A binder for this GNAT family acetyltransferase from Rhodobacterales faces a mixed chemical problem. The site combines an exposed strand edge, which offers backbone hydrogen bonds, with a helix where small nonpolar side chains sit among arginines and a histidine. Charged residues and loops surround both. Every structure here is computed, and every binding outcome is inferred from those structures without any measurement.

Target sequence: MSGKFPEITTERLYMHVGRIEDLDELDAYFTTEESRYVGGPRSRSATFDALCAGVGHWYLRGFGMWILNSRDDGTQVGIAGFSQPDGWPEPELTWVVYDQFSGQGIATEAVAACRRAAARHLGIKTPISLLRPEHLPLIKMVERMGASRVADMDLPEIGPIPAWRFPEPETNGNA

Starting binder, a 72-residue minibinder: SIRDKQRRGGALLVDLLKDNGVNTEGAVVFAYEEDDEVGFAVPLDMDQIDMSEEEIEELVRELKEEVLRELE

The two are predicted to dock like this:
């Protein structure tokens, strides 16, 4: 079995599965209050464990989260991809773009790339995203991309969580 | 390495698509490994592409061949 995972290149982003060299910039983000909506703040040790789990998710499920690097200078700007913990009914499309890079269309570019690549090559055609109802900018973003509110996703030990479903992306079928 | 070819090939293919007039906001290059070789796919957002499906498929095929030659 190959140890290589798929990667995505877009106009501005290089999206790759995490590796040890990504830890410093992840740590810099996850030690701040900015990370509170994505499991932070957390110690460097906890972030290392999460990085390991992210890579393990790729091995166990064949899909996962990508680290986002700017193609301009290699700076880590966020994370995006698919997560399906044990017992979840289907994968969640999820992302974070670090605050200093927000407002530049990076999240939209990353999410669109995730959707197109996954539909074509990972078997994930109509993913959901779990969004807090009060996060109106994120809701507006996904709705502009064609997602619509659906029934809450019922998660083990957590219960129902609000969900938006993306339609299948339009692609040209190239391999 | 395969990883090196994925990164280099992906960047080259995006840039070649741009140089050939494809709207790069709709251009996504998926790089993968199969049988110890690197492969590429270009799952485009057709809503953002000014070319016919036939034209873009032909262009993408030609550019993928060029990229693979460059990576040898």
């Amino acid at each position: 079995m190959s140890g290589k995972f798929p990667e995505i290149t877009t106009e501005r982003l290089y999206m790759h599965v995490g590796r040890i060299e990504d830890l410093d910039e992840l740590d810099a983000y996850f030690t701040t209050e900015e990370s509170r909506y994505v499991g932070g703040p957390r110690s460097r040790s906890a972030t290392f464990d999460a990085l390991c789990a992210g890579v393990g998710h790729w091995y166990l499920r064949g899909f996962g989260m990508w680290i986002l690097n700017s193609r301009d200078d290699g700076t880590q700007v966020g994370i995006a991809g698919f997560s399906q913990p044990d017992g979840w009914p289907e994968p969640e499309l999820t992302w974070v773009v670090y605050d200093q890079f927000s407002g530049q269309g990076i999240a939209t570019e990353a999410v669109a790339a995730c959707r197109r690549a996954a539909a074509r090559h990972l078997g994930i055609k109509t993913p959901i995203s779990l969004l807090r109802p009060e996060h109106l900018p994120l809701i507006k973003m996904v709705e502009r991309m064609g997602a619509s509110r659906v029934a809450d996703m019922d998660l083990p030990e957590i219960g129902p969580i609000p969900a938006w479903r993306f339609p299948e992306p339009e692609t040209n079928g190239n391999a | 390495s395969i990883r090196d070819k994925q990164r280099r090939g992906g960047a080259l293919l995006v840039d070649l698509l741009k140089d050939n007039g494809v709207n790069t906001e709709g251009a996504v290059v998926f790089a993968y490994e199969e049988d110890d070789e690197v492969g590429f796919a270009v799952p485009l957002d057709m809503d953002q592409i000014d070319m016919s499906e036939e034209e873009i498929e032909e262009l993408v095929r030609e550019l993928k061949e060029e990229v693979l030659r460059e990576l040898e």

The binder's first strand pairs with the target's strand at Glu7 and Thr9, with its first helix alongside. Its second strand and the following loop face the target's helix and C-terminal tail. Each trial is compared with the parent sequence, meaning the best design so far.

Trial 1. Claim: a binder with proline in place of Arg7 and asparagine in place of Lys18 binds about as well as the parent sequence. True or false?

Prediction: False; it binds far worse, and no reliable complex emerges. In the parent's first helix, Arg7 rests on target Tyr14, while Lys18 only grazes target Glu11. Proline lacks a backbone NH and may disrupt that helix, though the two mutations are not separated.

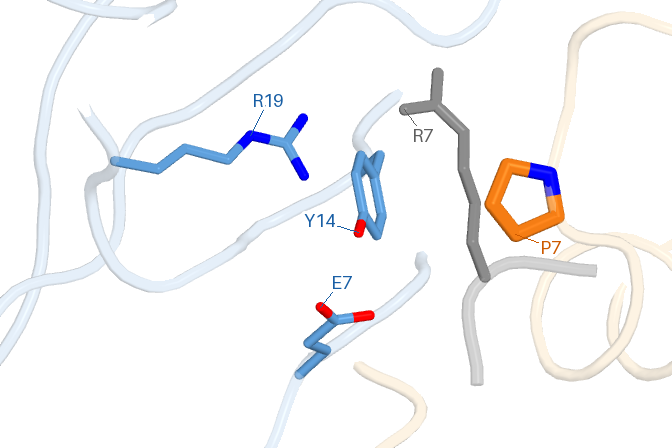
Proline in place of Arg7, overlaid on the parent's pose near target Glu7, Tyr14 and Arg19, with the old side chain gray, the new one orange and target residues blue. Dashes in these pictures mark polar contacts in a single prediction; only those that persist from model to model count as bonds in the text.

Trial 2. Could you tell me whether isoleucine in place of Val29, with arginine in place of Glu53, improves affinity?

Prediction: No, affinity drops. Ile29 keeps the strand's backbone hydrogen bond to target Thr9 and adds packing there. Arg53, in the second helix, bonds to the backbone of target Asn172, which glutamate hardly reached. Binder Val14 and Glu33 lose contacts with target Thr10 and Lys4, respectively, which may offset these gains.

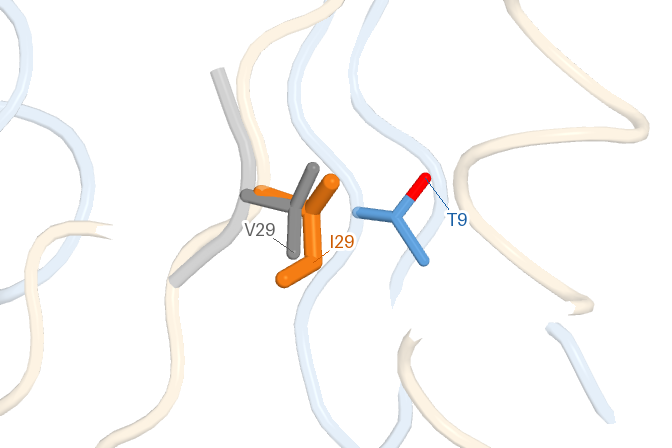
Isoleucine in place of Val29, beside target Thr9.

Trial 3. Do tyrosine in place of Phe30 and isoleucine in place of Val60 make a better or a worse binder?

Prediction: A far better binder, and this becomes the parent sequence. Tyr30, on the first strand, covers target Pro6, Ala117 and His121 just as phenylalanine did. Ile60, in the second helix, brushes the target's tail, where valine made no lasting contact. Binder Lys18 gains a salt bridge to target Glu11, while Asp45 loses one to target Arg116. These shifts do not readily explain so large a gain, and neither mutation can be credited alone.

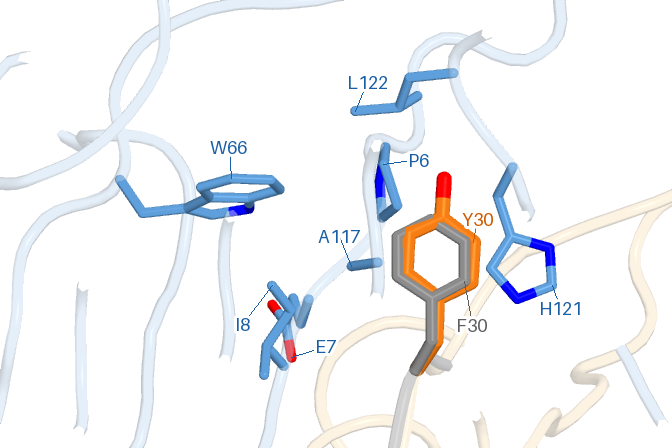
Tyrosine in place of Phe30, with target residues including Pro6, Ala117 and His121.

Trial 4. What happens to affinity with threonine in place of Ala11?

Prediction: Affinity falls. The backbone of Ala11, in the first helix, hydrogen-bonds to target Arg71. Threonine loses that bond and only skims target Thr9 and Arg71. A larger side chain may hinder the close approach the bond needs.

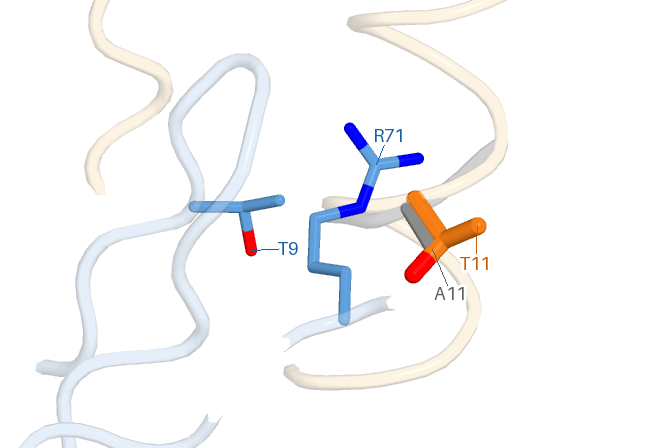
Threonine in place of Ala11, near target Thr9 and Arg71.

Trial 5. Does the binder bind better with isoleucine in place of Tyr30 and lysine in place of Glu33?

Prediction: No, about the same, so the parent sequence stays. Ile30 keeps target Ala117 and His121 and trades Pro6 for Arg120. On the same strand, position 33 shifts from target Lys4 to Gly3. Nonpolar bulk at position 30 may suffice without a ring, although Lys33 could be masking a cost.

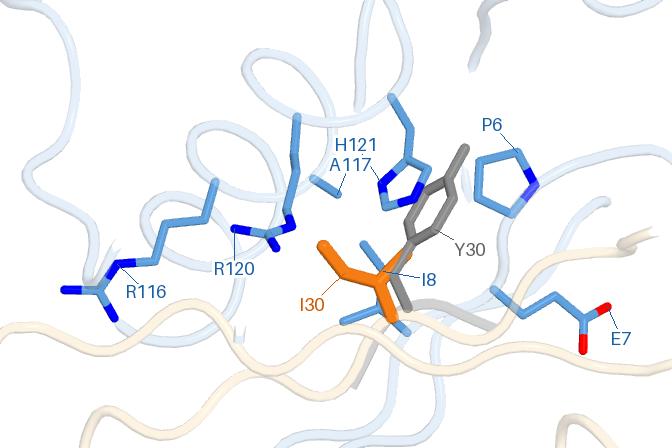
Isoleucine in place of Tyr30, with target residues including Pro6, Ala117, Arg120 and His121.

Trial 6. Claim: aspartate in place of Arg3 and valine in place of Arg7 leave binding about unchanged. True or false?

Prediction: False; binding is far worse. Arg3, in the first helix, lies against target Arg19 despite their like charges. Asp3 touches target Ser2 instead and meets another like charge, target Glu7. Val7 still contacts target Tyr14, but cannot lay a flat, charged group over the ring as arginine can. Either change could be costly.

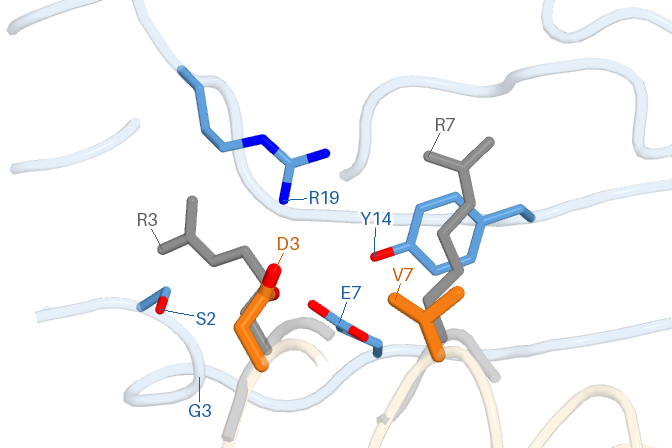
Aspartate in place of Arg3 and valine in place of Arg7, near target Ser2, Glu7, Tyr14 and Arg19.

Trial 7. Would you say that asparagine in place of Asp47 improves affinity?

Prediction: No, affinity is steady, and the mutation is not kept. In this binder loop, a hydrogen bond to target Glu170 replaces a repulsion from it. Binder Arg3 gains a salt bridge to target Glu7, while Lys18 loses its bridge to target Glu11, so the changes may cancel.

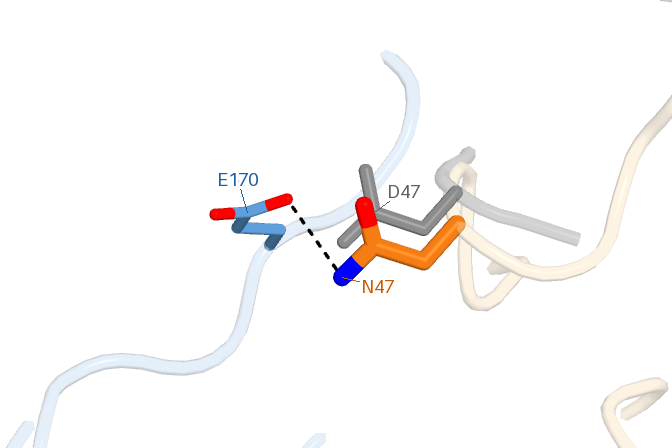
Asparagine in place of Asp47, beside target Glu170.

Trial 8. Is the binder better or worse with glutamine in place of Ala11 and serine in place of Ala27?

Prediction: Worse. Like threonine, Gln11 gives up the backbone bond to target Arg71, again suggesting little room there. Ala27, in a loop, lightly touches target Thr9, Thr10, Glu11 and Arg116, whereas serine reaches only Thr10. Binder Lys18 also loses its salt bridge.

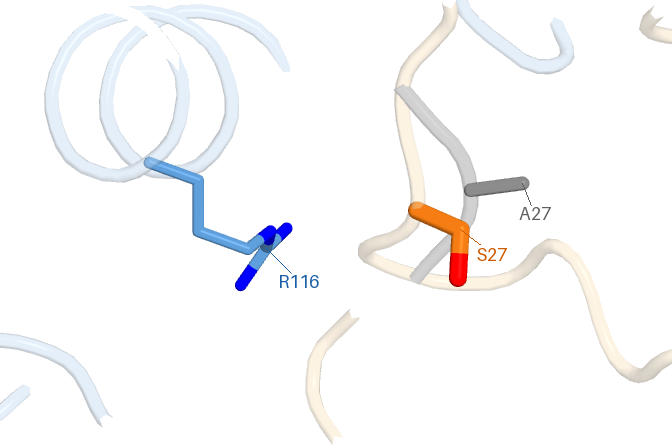
Serine in place of Ala27, near target Arg116.

Trial 9. What happens to affinity with methionine in place of Gln6?

Prediction: Affinity rises, and this becomes the parent sequence. Gln6, in the first helix, bonds to the backbone of target Phe5 and leans on target Glu7. Methionine gives up the bond but lies against both Pro6 and Glu7 of the target. Its flexible, nonpolar chain probably suits the proline ring and glutamate's methylene groups better than an amide does.

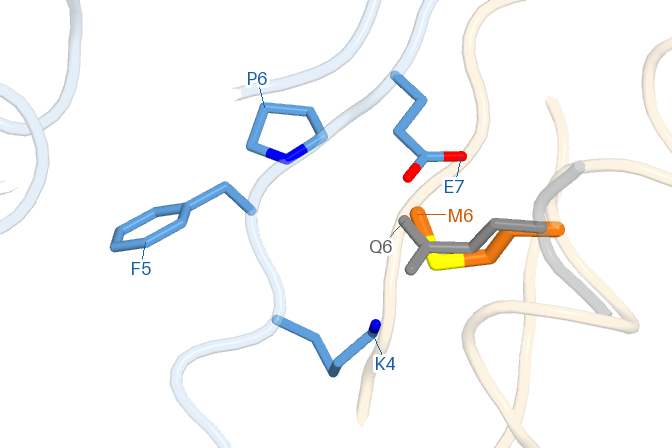
Methionine in place of Gln6, beside target Lys4, Phe5, Pro6 and Glu7.

Trial 10. Does the binder bind better with histidine in place of Arg7 and tryptophan in place of Ala41?

Prediction: No, far worse. His7 still meets target Tyr14. Ala41, on the second strand, scarcely reaches the target, whereas tryptophan spreads over its Arg116, Ala117, Arg120, His121 and tail, bonding to the Asn174 backbone. Binder Glu25 and Met46 lose backbone bonds to target Arg116 and Glu170, respectively. The large ring may displace its neighbors, or the loss of arginine may dominate.

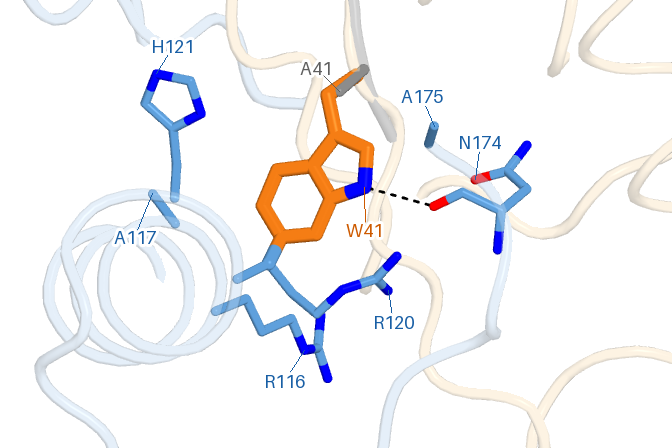
Tryptophan in place of Ala41, among target Arg116, Ala117, Arg120, His121, Asn174 and Ala175.

Trial 11. Claim: with glutamate in place of Ala31 and valine in place of Ala41, the binder matches the parent sequence in affinity. True or false?

Prediction: False; it binds far worse, with no dependable placement on the target. Ala31 pairs its backbone with target Glu7, so glutamate may bring crowding and like charge to the strand junction. Val41 adds bulk near target His121 and could also contribute.

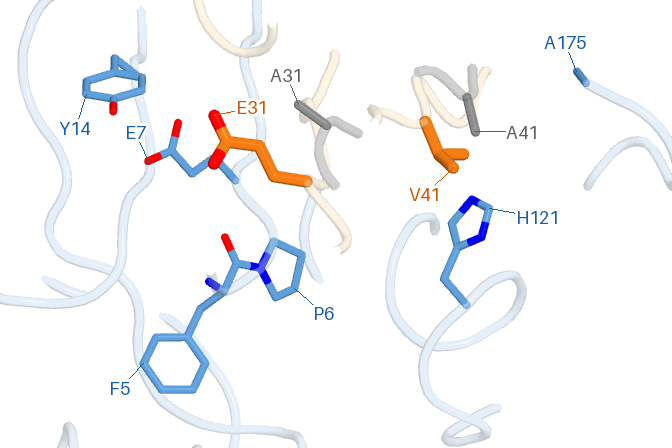
Glutamate in place of Ala31 and valine in place of Ala41, overlaid on the parent's pose near target Glu7, Tyr14 and His121.

Trial 12. Can you tell whether isoleucine in place of Val14, with alanine in place of Met46, improves affinity?

Prediction: No, affinity drops sharply. Ile14, in the first helix, keeps valine's contacts with target Thr9 and Thr10 and adds Arg71. Ala46, in the loop, loses methionine's packing on target Asn172 and its backbone bond to target Glu170. A loosened hold on the tail is a plausible cause, though Ile14 may share it.

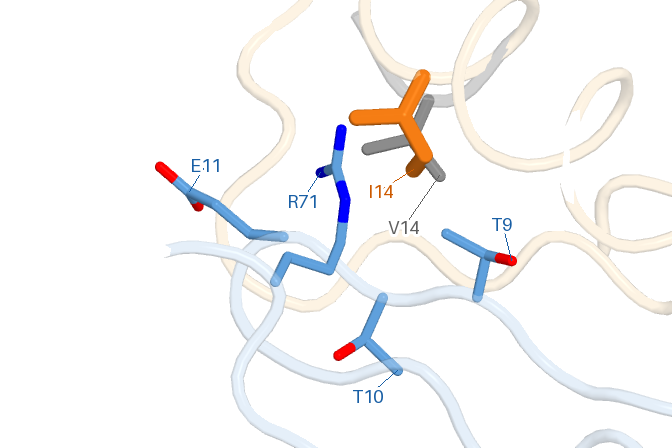
Isoleucine in place of Val14, near target Thr9, Thr10, Glu11 and Arg71.

Trial 13. Do isoleucine in place of Val28 and lysine in place of Tyr30 make a better or a worse binder?

Prediction: A far worse binder, for which no convincing complex forms. Val28 fits against target Thr10, Ala113 and Arg116, and isoleucine may crowd them. Lys30 would put a charge on the largely nonpolar patch around target Ala117, where phenylalanine, tyrosine and isoleucine all fit.

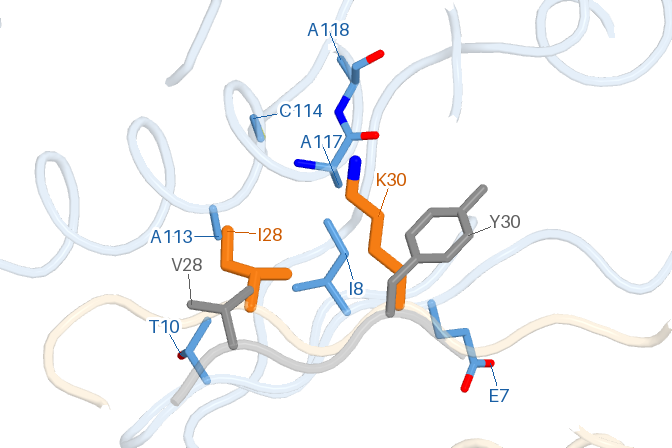
Isoleucine in place of Val28 and lysine in place of Tyr30, overlaid on the parent's pose near target Ile8, Thr10, Ala113 and Ala117.

Trial 14. What happens to affinity with tyrosine in place of Lys18 and asparagine in place of Val29?

Prediction: Affinity falls steeply, and the binder's position becomes uncertain. Tyrosine cannot form lysine's salt bridge to target Glu11, although that bridge is lost in trial 7 without net cost. Asparagine favors strands less than valine does and may weaken the pairing with target Thr9.

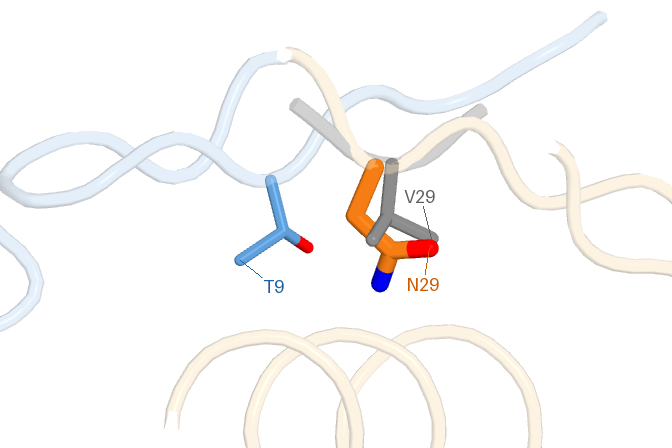
Asparagine in place of Val29, beside target Thr9.

Trial 15. Does the binder bind better with alanine in place of Val14 and asparagine in place of Lys64?

Prediction: No, worse. Alanine leaves only glancing contact with target Thr9 and Arg71, where valine sat against Thr9 and Thr10. Position 64, in the second helix, has no persistent target contact either way, so lost packing at position 14 is the likelier cause. Binder Met46 also loses its backbone bond to target Glu170.

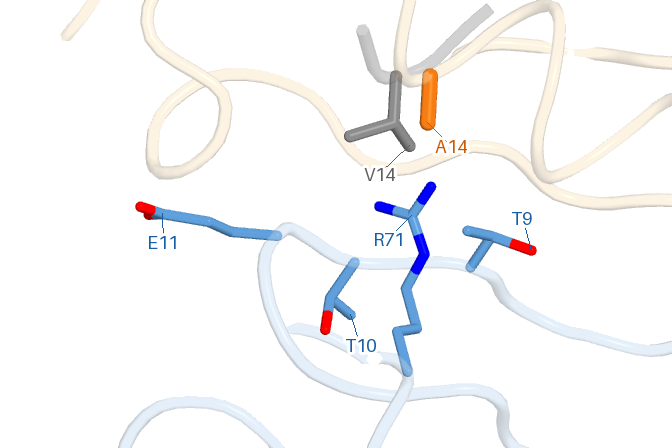
Alanine in place of Val14, near target Thr9, Thr10, Glu11 and Arg71.

Trial 16. Claim: tyrosine in place of Pro43 and threonine in place of Ser52 leave binding about unchanged. True or false?

Prediction: False; the variant binds better and is kept. Pro43, on the second strand, contacts target Arg116 and Ala117, with a backbone bond to the former. Tyrosine instead lies against target Arg120, His121 and Asn174 and hydrogen-bonds to His121. A ring with a polar tip suits such flat, polar partners. Loop position 52 stays clear of the target, so Tyr43 is the likelier contributor, though it is not tested alone.

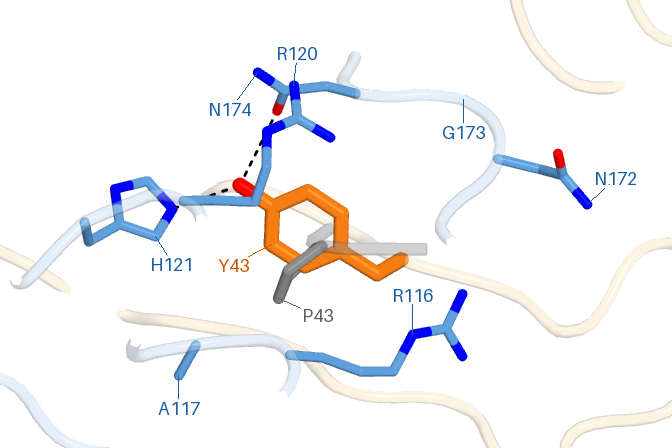
Tyrosine in place of Pro43, with target residues including Arg116, Arg120, His121 and Asn174.

The best design overall carries Met6, Tyr30, Tyr43, Thr52 and Ile60. Its interface is modelled with confidence, and it is predicted to bind far better than the starting binder.

Final sequence: SIRDKMRRGGALLVDLLKDNGVNTEGAVVYAYEEDDEVGFAVYLDMDQIDMTEEEIEELIRELKEEVLRELE

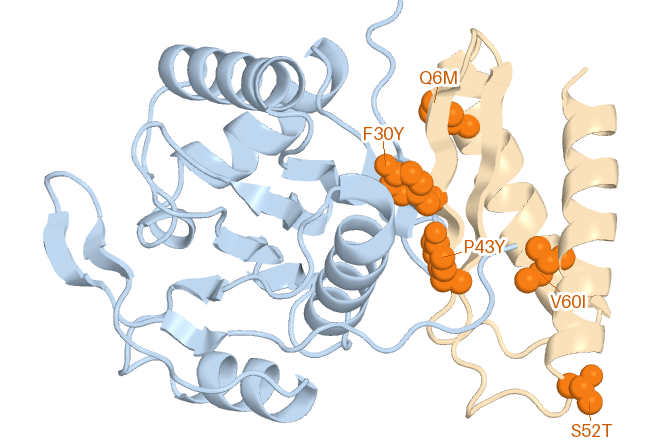
The final complex, with the target pale blue, the binder pale orange and side chains that differ from the start as orange spheres.

For this target, the predictions favor an intact strand pairing, with binder Val29 and Ala31 opposite target Thr9 and Glu7. Beside it, they favor valine at binder position 28 against target Ala113, and a bulky, uncharged side chain at 30 over target Ala117 and His121. Tyrosine at 43 appears to extend that patch to target Arg120.

In the binder's first helix, they favor methionine at 6, arginine at 7 on target Tyr14, a small alanine at 11 by target Arg71, and valine at 14 on target Thr9. Arg3 and Asp15 supply salt bridges to target Glu7 and Arg71, respectively, and loop residue Met46 rests on the target's tail.

The predictions disfavor enlarging binder position 11. More tentatively, since the mutations come in pairs, they warn against replacing Arg7, enlarging Ala41, trimming Val14 or Met46, and putting charged or polar side chains such as lysine, glutamate and asparagine at positions 29 to 31.